Engineer: Which surface of the target, a bacterial iron chaperone, does this nanobody cover?

Target: MTFDDYLQRIADEKPRERMRNLLLHVQRTFPELKPVIKWNQPMFTDHGTFIIGFSIAKKHIALAPEYVALEAFRDDFLARGYKLTKMLVQIPHTNNVDEALIDRVIAFNINYKKDRDGFWLPSR

Starting nanobody: DVQLVESGGGLVQPGGSLRLSCAASESIAGIRVMAWYRQGPGEQRELVAVILKDGFTTYADSVKGRFTISRDNAKNMVYLLMSNLRPEDTAVYYCNRYAAPPWGQGTQVTVSS

Structure prediction before any mutation:
């Protein structure tokens, strides 16, 4: 399954194009990250480690940055009006997707995990 | 296509400082990620420092507190200021837009007593 195959499963055009633009942005900005589909979700990896994942729901796009990055950028996410769960950052479809903030999260995770060899961070 | 040329390497004693420069052939103001990498003898290339368009930076643990990455969009330059250099910093240093090959020639830094 490719990102294009994943995107065609999103029925509503506007959320689909928001996700497409976000995925394209990450690919262009961090071209050495490996794009993969796992558990039916688009993800980006570096040397076999998870860097960031995305999913979509009726009312939001979700980012999965893992707990370290979620905590490190908590106040930045809240300042943009994003909603936080234990493991996810939810960007309402009515809010702007702040690509510069997402770039910071990705760069943070690339550096944090550069010497790690597990796909996921250990549980808290 | 933006060409990136590294310079400023040389031979330096432990504890010394160097400033590496990365000259771009075109404007870097719109380039979202610039980075320095290094490759020591017989080693794989490793990420040293990253600077984003908005000024956010990251550093490998081995250089944090000793190296500073910066960018000057007006001069189309990216810099790596290296302080308190150690023998294990000996490497060819490369500037890149967090992108796959081709890599430039790099600039050699040798830290030797």

Analyst: It covers two helical stretches and the neighboring loops. One helix presents the target's His25 and Thr29 and leads into a loop carrying Phe30, Pro31 and Glu32. The other presents Asp103, Arg104, Ala107, Ile110 and Asn111. Numbering runs sequentially along each chain rather than by an antibody scheme. All structures and outcomes here are computed, and no experiment confirms them.

Engineer: Each variant is made from the best design so far, the reference, and compared with it. What does Tyr98Gly do in the binder's CDR3?

Analyst: The predicted effect is strongly negative. Tyr98 rests against the target's Phe30, Glu32 and Ile110, and with glycine there is no reliable docking arrangement. Removing the ring probably takes away a hydrophobic anchor, so the starting design remains the reference.

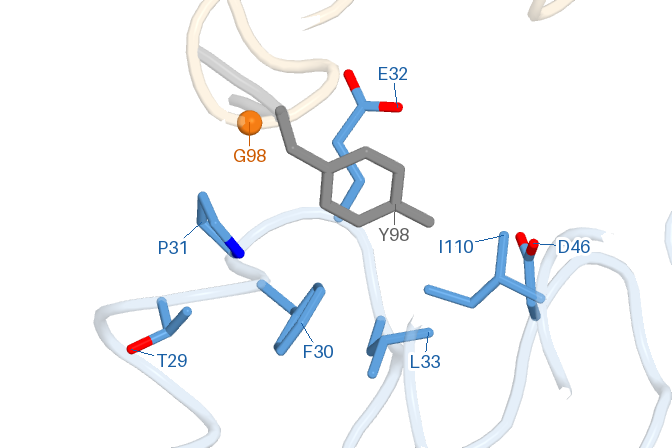
Tyr98Gly overlaid on the earlier pose, with the old side chain gray, the new residue orange and target residues including Phe30, Glu32 and Ile110 blue. These views use one predicted model apiece and draw its polar contacts as dashes; the text goes by what most predictions agree on, which may be fewer bonds.

Engineer: And Pro101Gly, farther along CDR3?

Analyst: That has a positive predicted effect and becomes the reference. The proline only grazes the target's Glu32, and glycine makes no lasting contact. Direct contacts don't explain the gain, though a freer backbone may let the loop settle more comfortably.

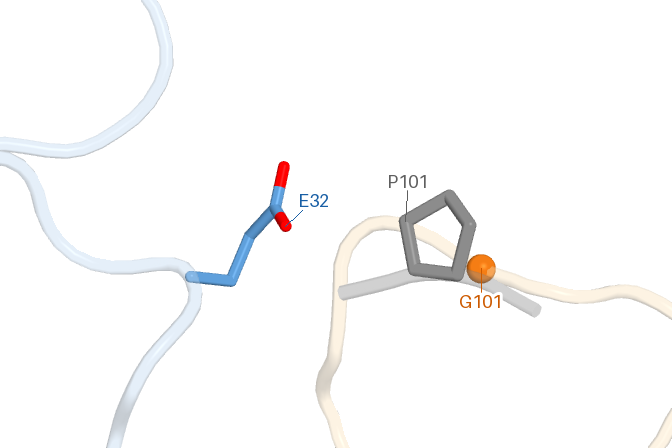
Pro101Gly beside the target's Glu32.

Engineer: What about Leu52Arg in CDR2?

Analyst: Its predicted effect is negative by a wide margin, and it is dropped. Leu52 lies against the target's Asp103, Arg104 and Ala107, whereas the arginine variant has no dependable pose. Although Asp103 offers an opposite charge, a long cationic side chain may fit poorly over Ala107 and be repelled by Arg104.

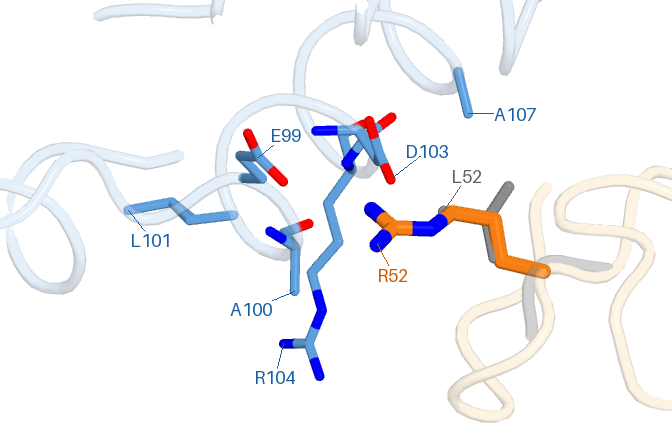
Leu52Arg overlaid on the earlier pose, near the target's Asp103, Arg104 and Ala107.

Engineer: How does Tyr98Trp compare?

Analyst: The predicted effect is again strongly negative, so tyrosine stays. In the current reference, Tyr98 touches the target's Phe30, Glu32, Leu33 and Ile110 and hydrogen-bonds to its Asp46. Tryptophan keeps much of that packing and adds Pro31, while the binder's Ala60 picks up the target's Lys114. But the Leu33 contact and the Asp46 bond disappear, which suggests that an aromatic ring is not enough without the right shape and polar tip.

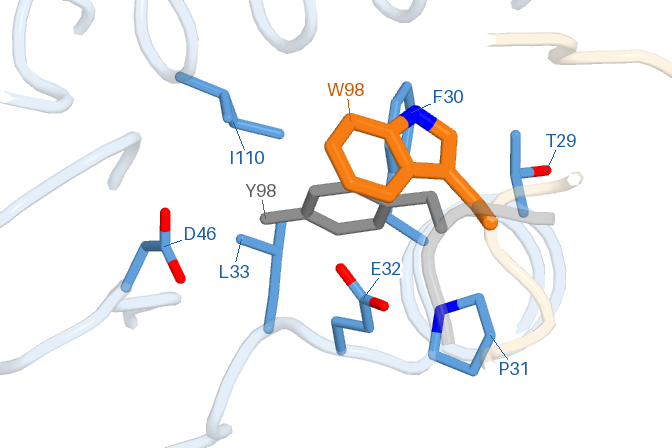
Tyr98Trp among the target's Phe30, Pro31, Glu32, Leu33, Asp46 and Ile110.

Engineer: What happens with Phe56Pro+Ala100Ser?

Analyst: The pair has a large negative predicted effect and is discarded. In CDR2, Phe56 nestles against the target's Phe73, Arg104 and Ala107, and in CDR3, the Ala100 backbone hydrogen-bonds to the target's Glu32. The variant cannot be placed with confidence. Losing the aromatic ring while constraining CDR2 is a plausible cause, but neither substitution is tested alone.

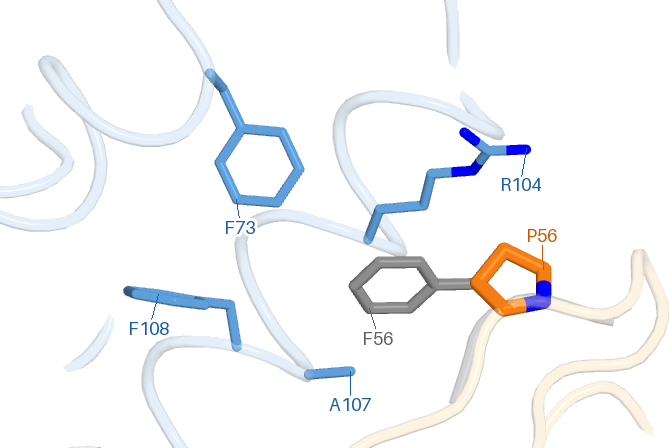
Phe56Pro overlaid on the earlier pose, near the target's Phe73, Arg104, Ala107 and Phe108.

Engineer: And Thr58Ile, also in CDR2?

Analyst: Here the predicted effect is negative, and the reference stands. Threonine sits against the target's Ala107 and Asn111, and isoleucine keeps both while reaching Phe108. Elsewhere, the binder's Arg32 forms a salt bridge with the target's Asp103, and its Leu47 meets Asn111. These added contacts don't account for the decline; perhaps isoleucine is a little too bulky here.

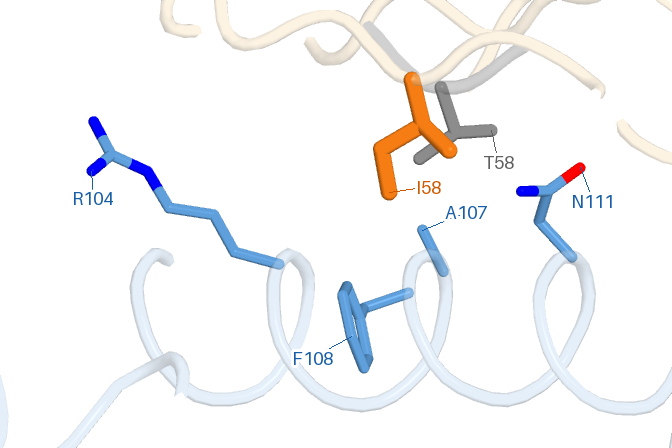
Thr58Ile against the target's Ala107, Phe108 and Asn111.

Engineer: What does Leu52Ile do?

Analyst: It is rejected, with a strongly negative predicted effect. Isoleucine still touches the target's Ala107 but loses leucine's packing on Asp103 and Arg104, and a salt bridge from the binder's Arg32 to Asp103 does not make up the difference. The two side chains are isomers, so shape is the likely issue: isoleucine branches closer to the backbone and spreads differently over the helix.

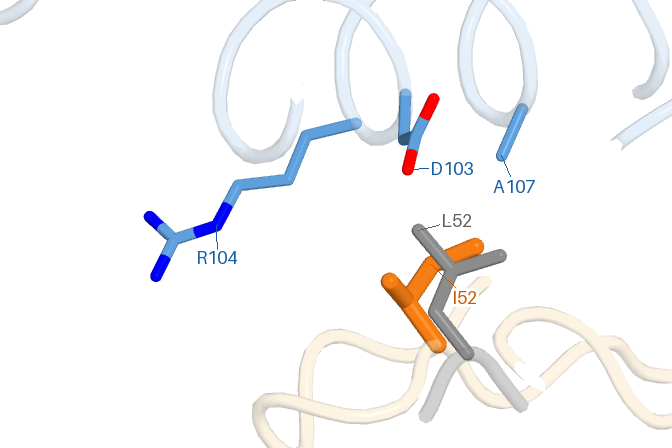
Leu52Ile beside the target's Asp103, Arg104 and Ala107.

Engineer: Back in CDR3, how does Tyr98Gln fare?

Analyst: The predicted effect is heavily negative, and the reference is unchanged. Glutamine only brushes the target's Phe30, Pro31, Glu32 and Ile110, the Asp46 bond is gone, and the binder shifts position. An amide can donate hydrogen bonds, but it apparently lacks the reach and broad surface of tyrosine.

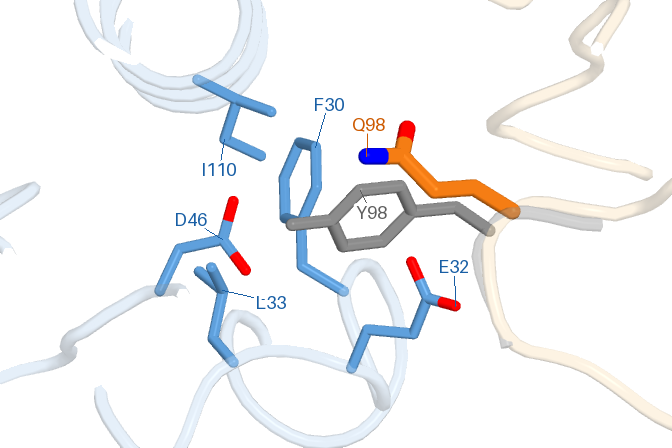
Tyr98Gln near the target's Phe30, Glu32, Leu33, Asp46 and Ile110.

Engineer: And Tyr98Lys?

Analyst: This too has a large negative predicted effect and is set aside. Tyrosine's packing and hydrogen bond give way to an uncertain pose. Lysine could in principle pair with the target's Glu32 or Asp46, but a flexible charged chain seems a poor replacement for a ring among Phe30, Leu33 and Ile110.

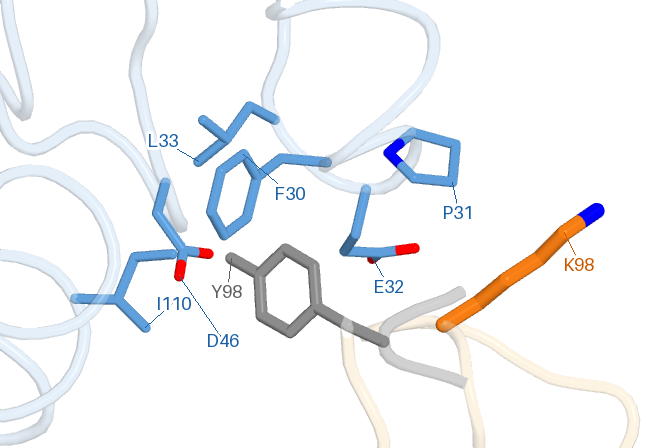
Tyr98Lys overlaid on the earlier pose, among the target's Phe30, Glu32, Leu33, Asp46 and Ile110.

Engineer: What about Thr58Val+Ala99Ser?

Analyst: Together they have a positive predicted effect, and both enter the reference. Val58 touches the target's Ala107 and Asn111, as threonine does, and Ser99 in CDR3 skims Pro31 and Glu32, as alanine does. The unchanged contacts leave the gain unexplained. Valine swaps a hydroxyl for a methyl without isoleucine's extra bulk, which may suit Ala107, but the credit cannot be assigned to either substitution.

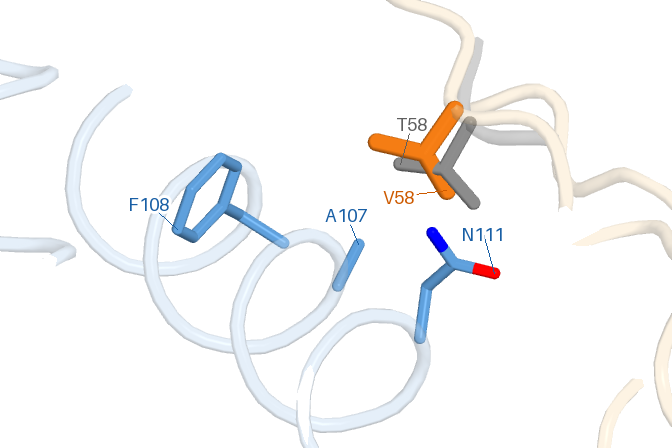
Thr58Val by the target's Ala107, Phe108 and Asn111.

Engineer: How does Tyr98Ser+Ser99His turn out?

Analyst: The predicted effect is strongly negative, so neither is kept. No trustworthy pose remains to replace the extensive contacts of Tyr98 or the light ones of Ser99. Serine has a hydroxyl, but probably cannot carry it as far as the target's Asp46 or fill the ring's space. That fits the other substitutions at 98, although histidine's share is unknown.

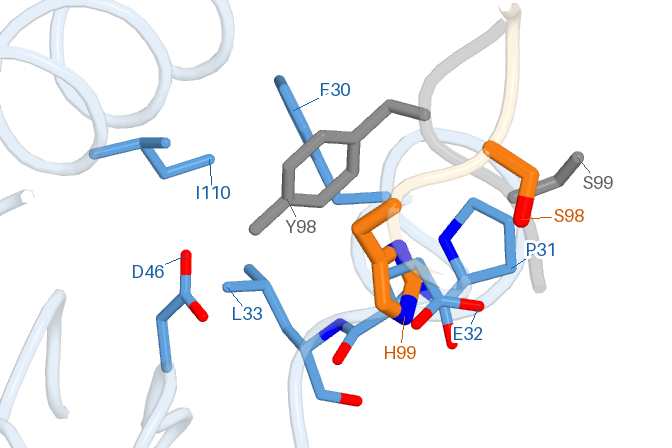
Tyr98Ser+Ser99His overlaid on the earlier pose, near the target's Phe30, Pro31, Glu32, Asp46 and Ile110.

Engineer: And Ser99Pro alone?

Analyst: It brings a large negative predicted effect, and serine stays. Ser99 has only glancing contact with the target's Pro31 and Glu32, yet proline leaves the docking unresolved. Proline restricts the backbone and removes its amide hydrogen, so it may distort the loop immediately beside Tyr98.

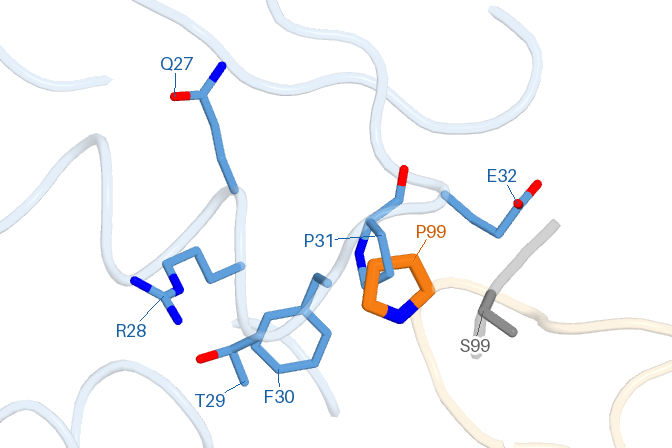
Ser99Pro overlaid on the earlier pose, beside the target's Phe30, Pro31 and Glu32.

Engineer: What about Ala100Pro, one position along?

Analyst: The predicted effect is positive, making this the new reference. Alanine's backbone hydrogen bond to the target's Glu32 is replaced by proline packing on Pro31 and Glu32, and the binder's Ser99 now rests firmly on Pro31. At this position the rigid ring may hold CDR3 in a shape that matches the target's loop.

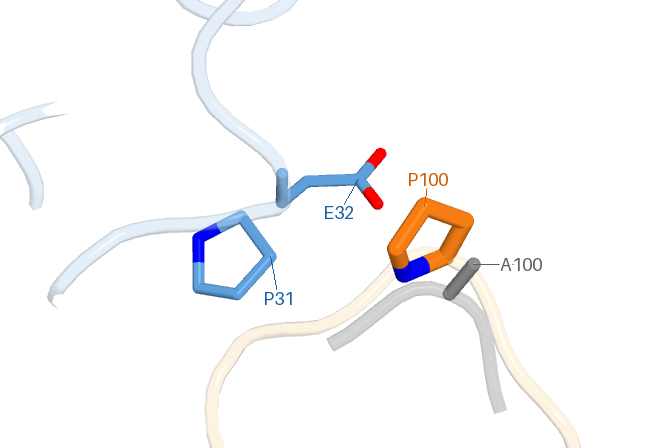
Ala100Pro against the target's Pro31 and Glu32.

Engineer: What does Arg97Trp+Tyr98Arg do to CDR3?

Analyst: Its predicted effect is sharply negative, and the pair is dropped. Arg97 lightly touches the target's Arg28 and Pro31, while tryptophan finds no stable contact. Arg98 merely grazes Glu32, losing tyrosine's packing, its Asp46 bond and a backbone-to-backbone hydrogen bond with Glu32. The binder moves, and although its framework Glu46 escapes the like charge of the target's Asp115, that does not compensate. Losing tyrosine could be sufficient, but the substitutions aren't separated.

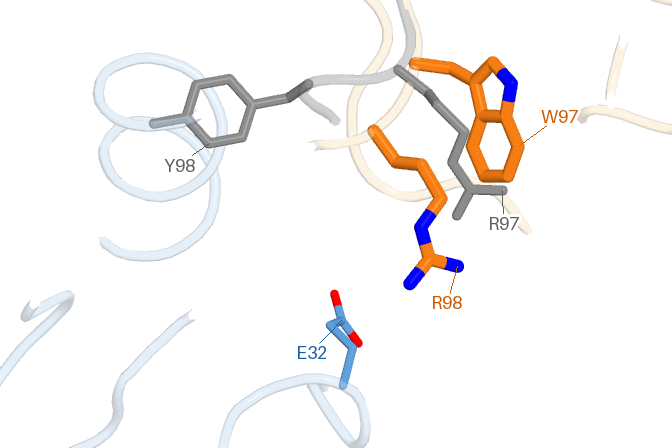
Arg97Trp+Tyr98Arg near the target's Glu32, with the old binder overlaid on the new pose.

Engineer: How about Arg32Lys in CDR1?

Analyst: The predicted effect is neutral, so arginine stays. Both side chains lie against the target's His25 and Thr29, and neither has the Asp103 salt bridge seen in the starting design. One long, positively charged residue seems to serve as well as the other.

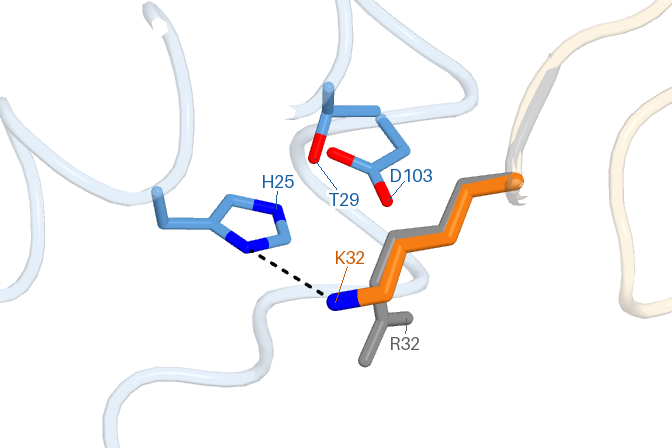
Arg32Lys near the target's His25, Thr29 and Asp103.

Engineer: And Arg32Asn?

Analyst: The predicted effect is negligible, and the reference holds. Asparagine keeps the contact with the target's Thr29, gives up His25 and hydrogen-bonds to Asp103. The trade appears even, suggesting that this position needs neither length nor charge.

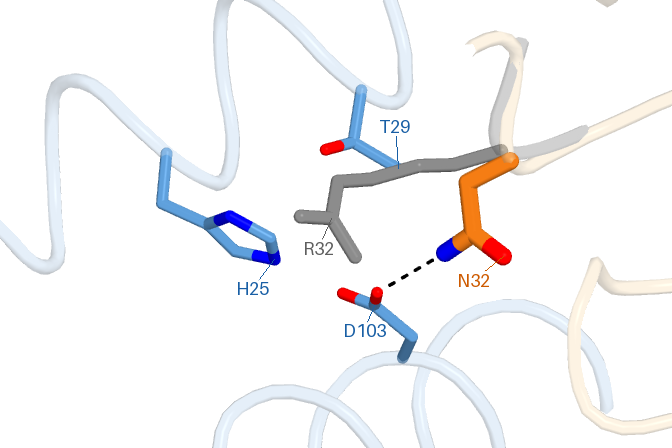
Arg32Asn by the target's His25, Thr29 and Asp103.

Engineer: What does Leu52Trp do?

Analyst: The predicted effect is strongly negative, so leucine remains. Its packing on the target's Asp103, Arg104 and Ala107 gives way to a complex with no convincing pose. The indole is probably too large, consistent with a site that is selective about shape.

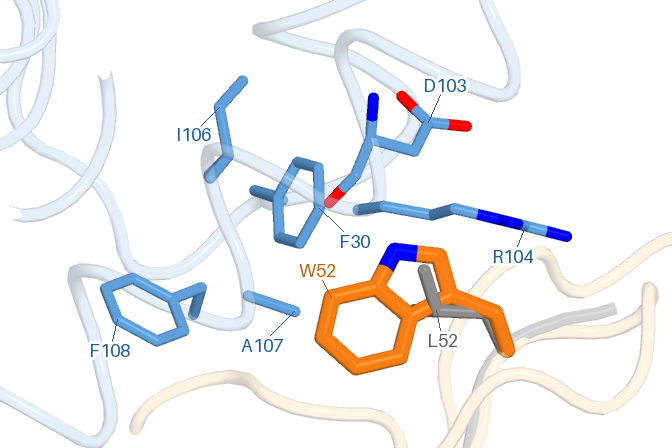
Leu52Trp overlaid on the earlier pose, near the target's Asp103, Arg104, Ala107 and Phe108.

Engineer: Which design comes out best overall?

Analyst: The one carrying Thr58Val+Ala99Ser+Ala100Pro+Pro101Gly. Its predicted interface is far better than the starting one and is modelled with confidence.

Final nanobody: DVQLVESGGGLVQPGGSLRLSCAASESIAGIRVMAWYRQGPGEQRELVAVILKDGFTVYADSVKGRFTISRDNAKNMVYLLMSNLRPEDTAVYYCNRYSPGPWGQGTQVTVSS

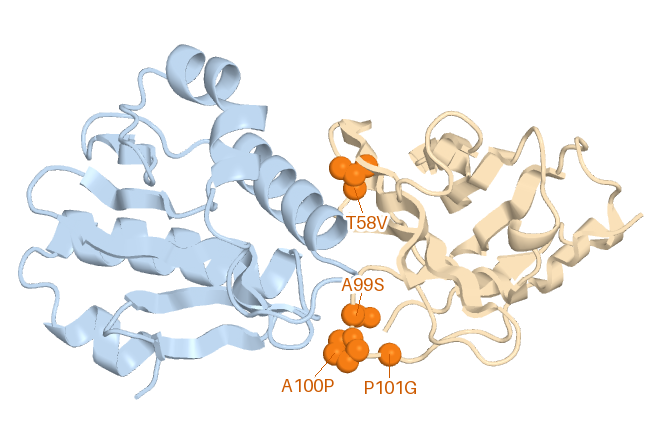
The whole final complex, with the target pale blue, the binder pale orange and side chains that differ from the start as orange spheres.

Engineer: So what does this target want from a binder?

Analyst: The predictions favor two closely fitted patches. In CDR3, they favor tyrosine at 98, with its ring among the target's Phe30, Leu33 and Ile110 and a hydrogen bond to Asp46. Next to it they favor a small residue at 99, proline at 100 against the target's Pro31 and Glu32, and glycine at 101.

In CDR2, they favor leucine at 52 over the target's Asp103, Arg104 and Ala107, and a compact side chain such as valine at 58. The best design also keeps Phe56 against the target's Phe73, salt bridges from Asp54 to Arg104 and from Glu46 to Lys114, and backbone hydrogen bonds from Tyr59 and Ala60 to Asn111, though none is tested in isolation. The binder's position 32 accepts arginine, lysine or asparagine.

The predictions argue against replacing Tyr98 or Leu52, even with close relatives, and against isoleucine at 58 or proline at 99. Here, fit appears to matter more than added bulk or charge.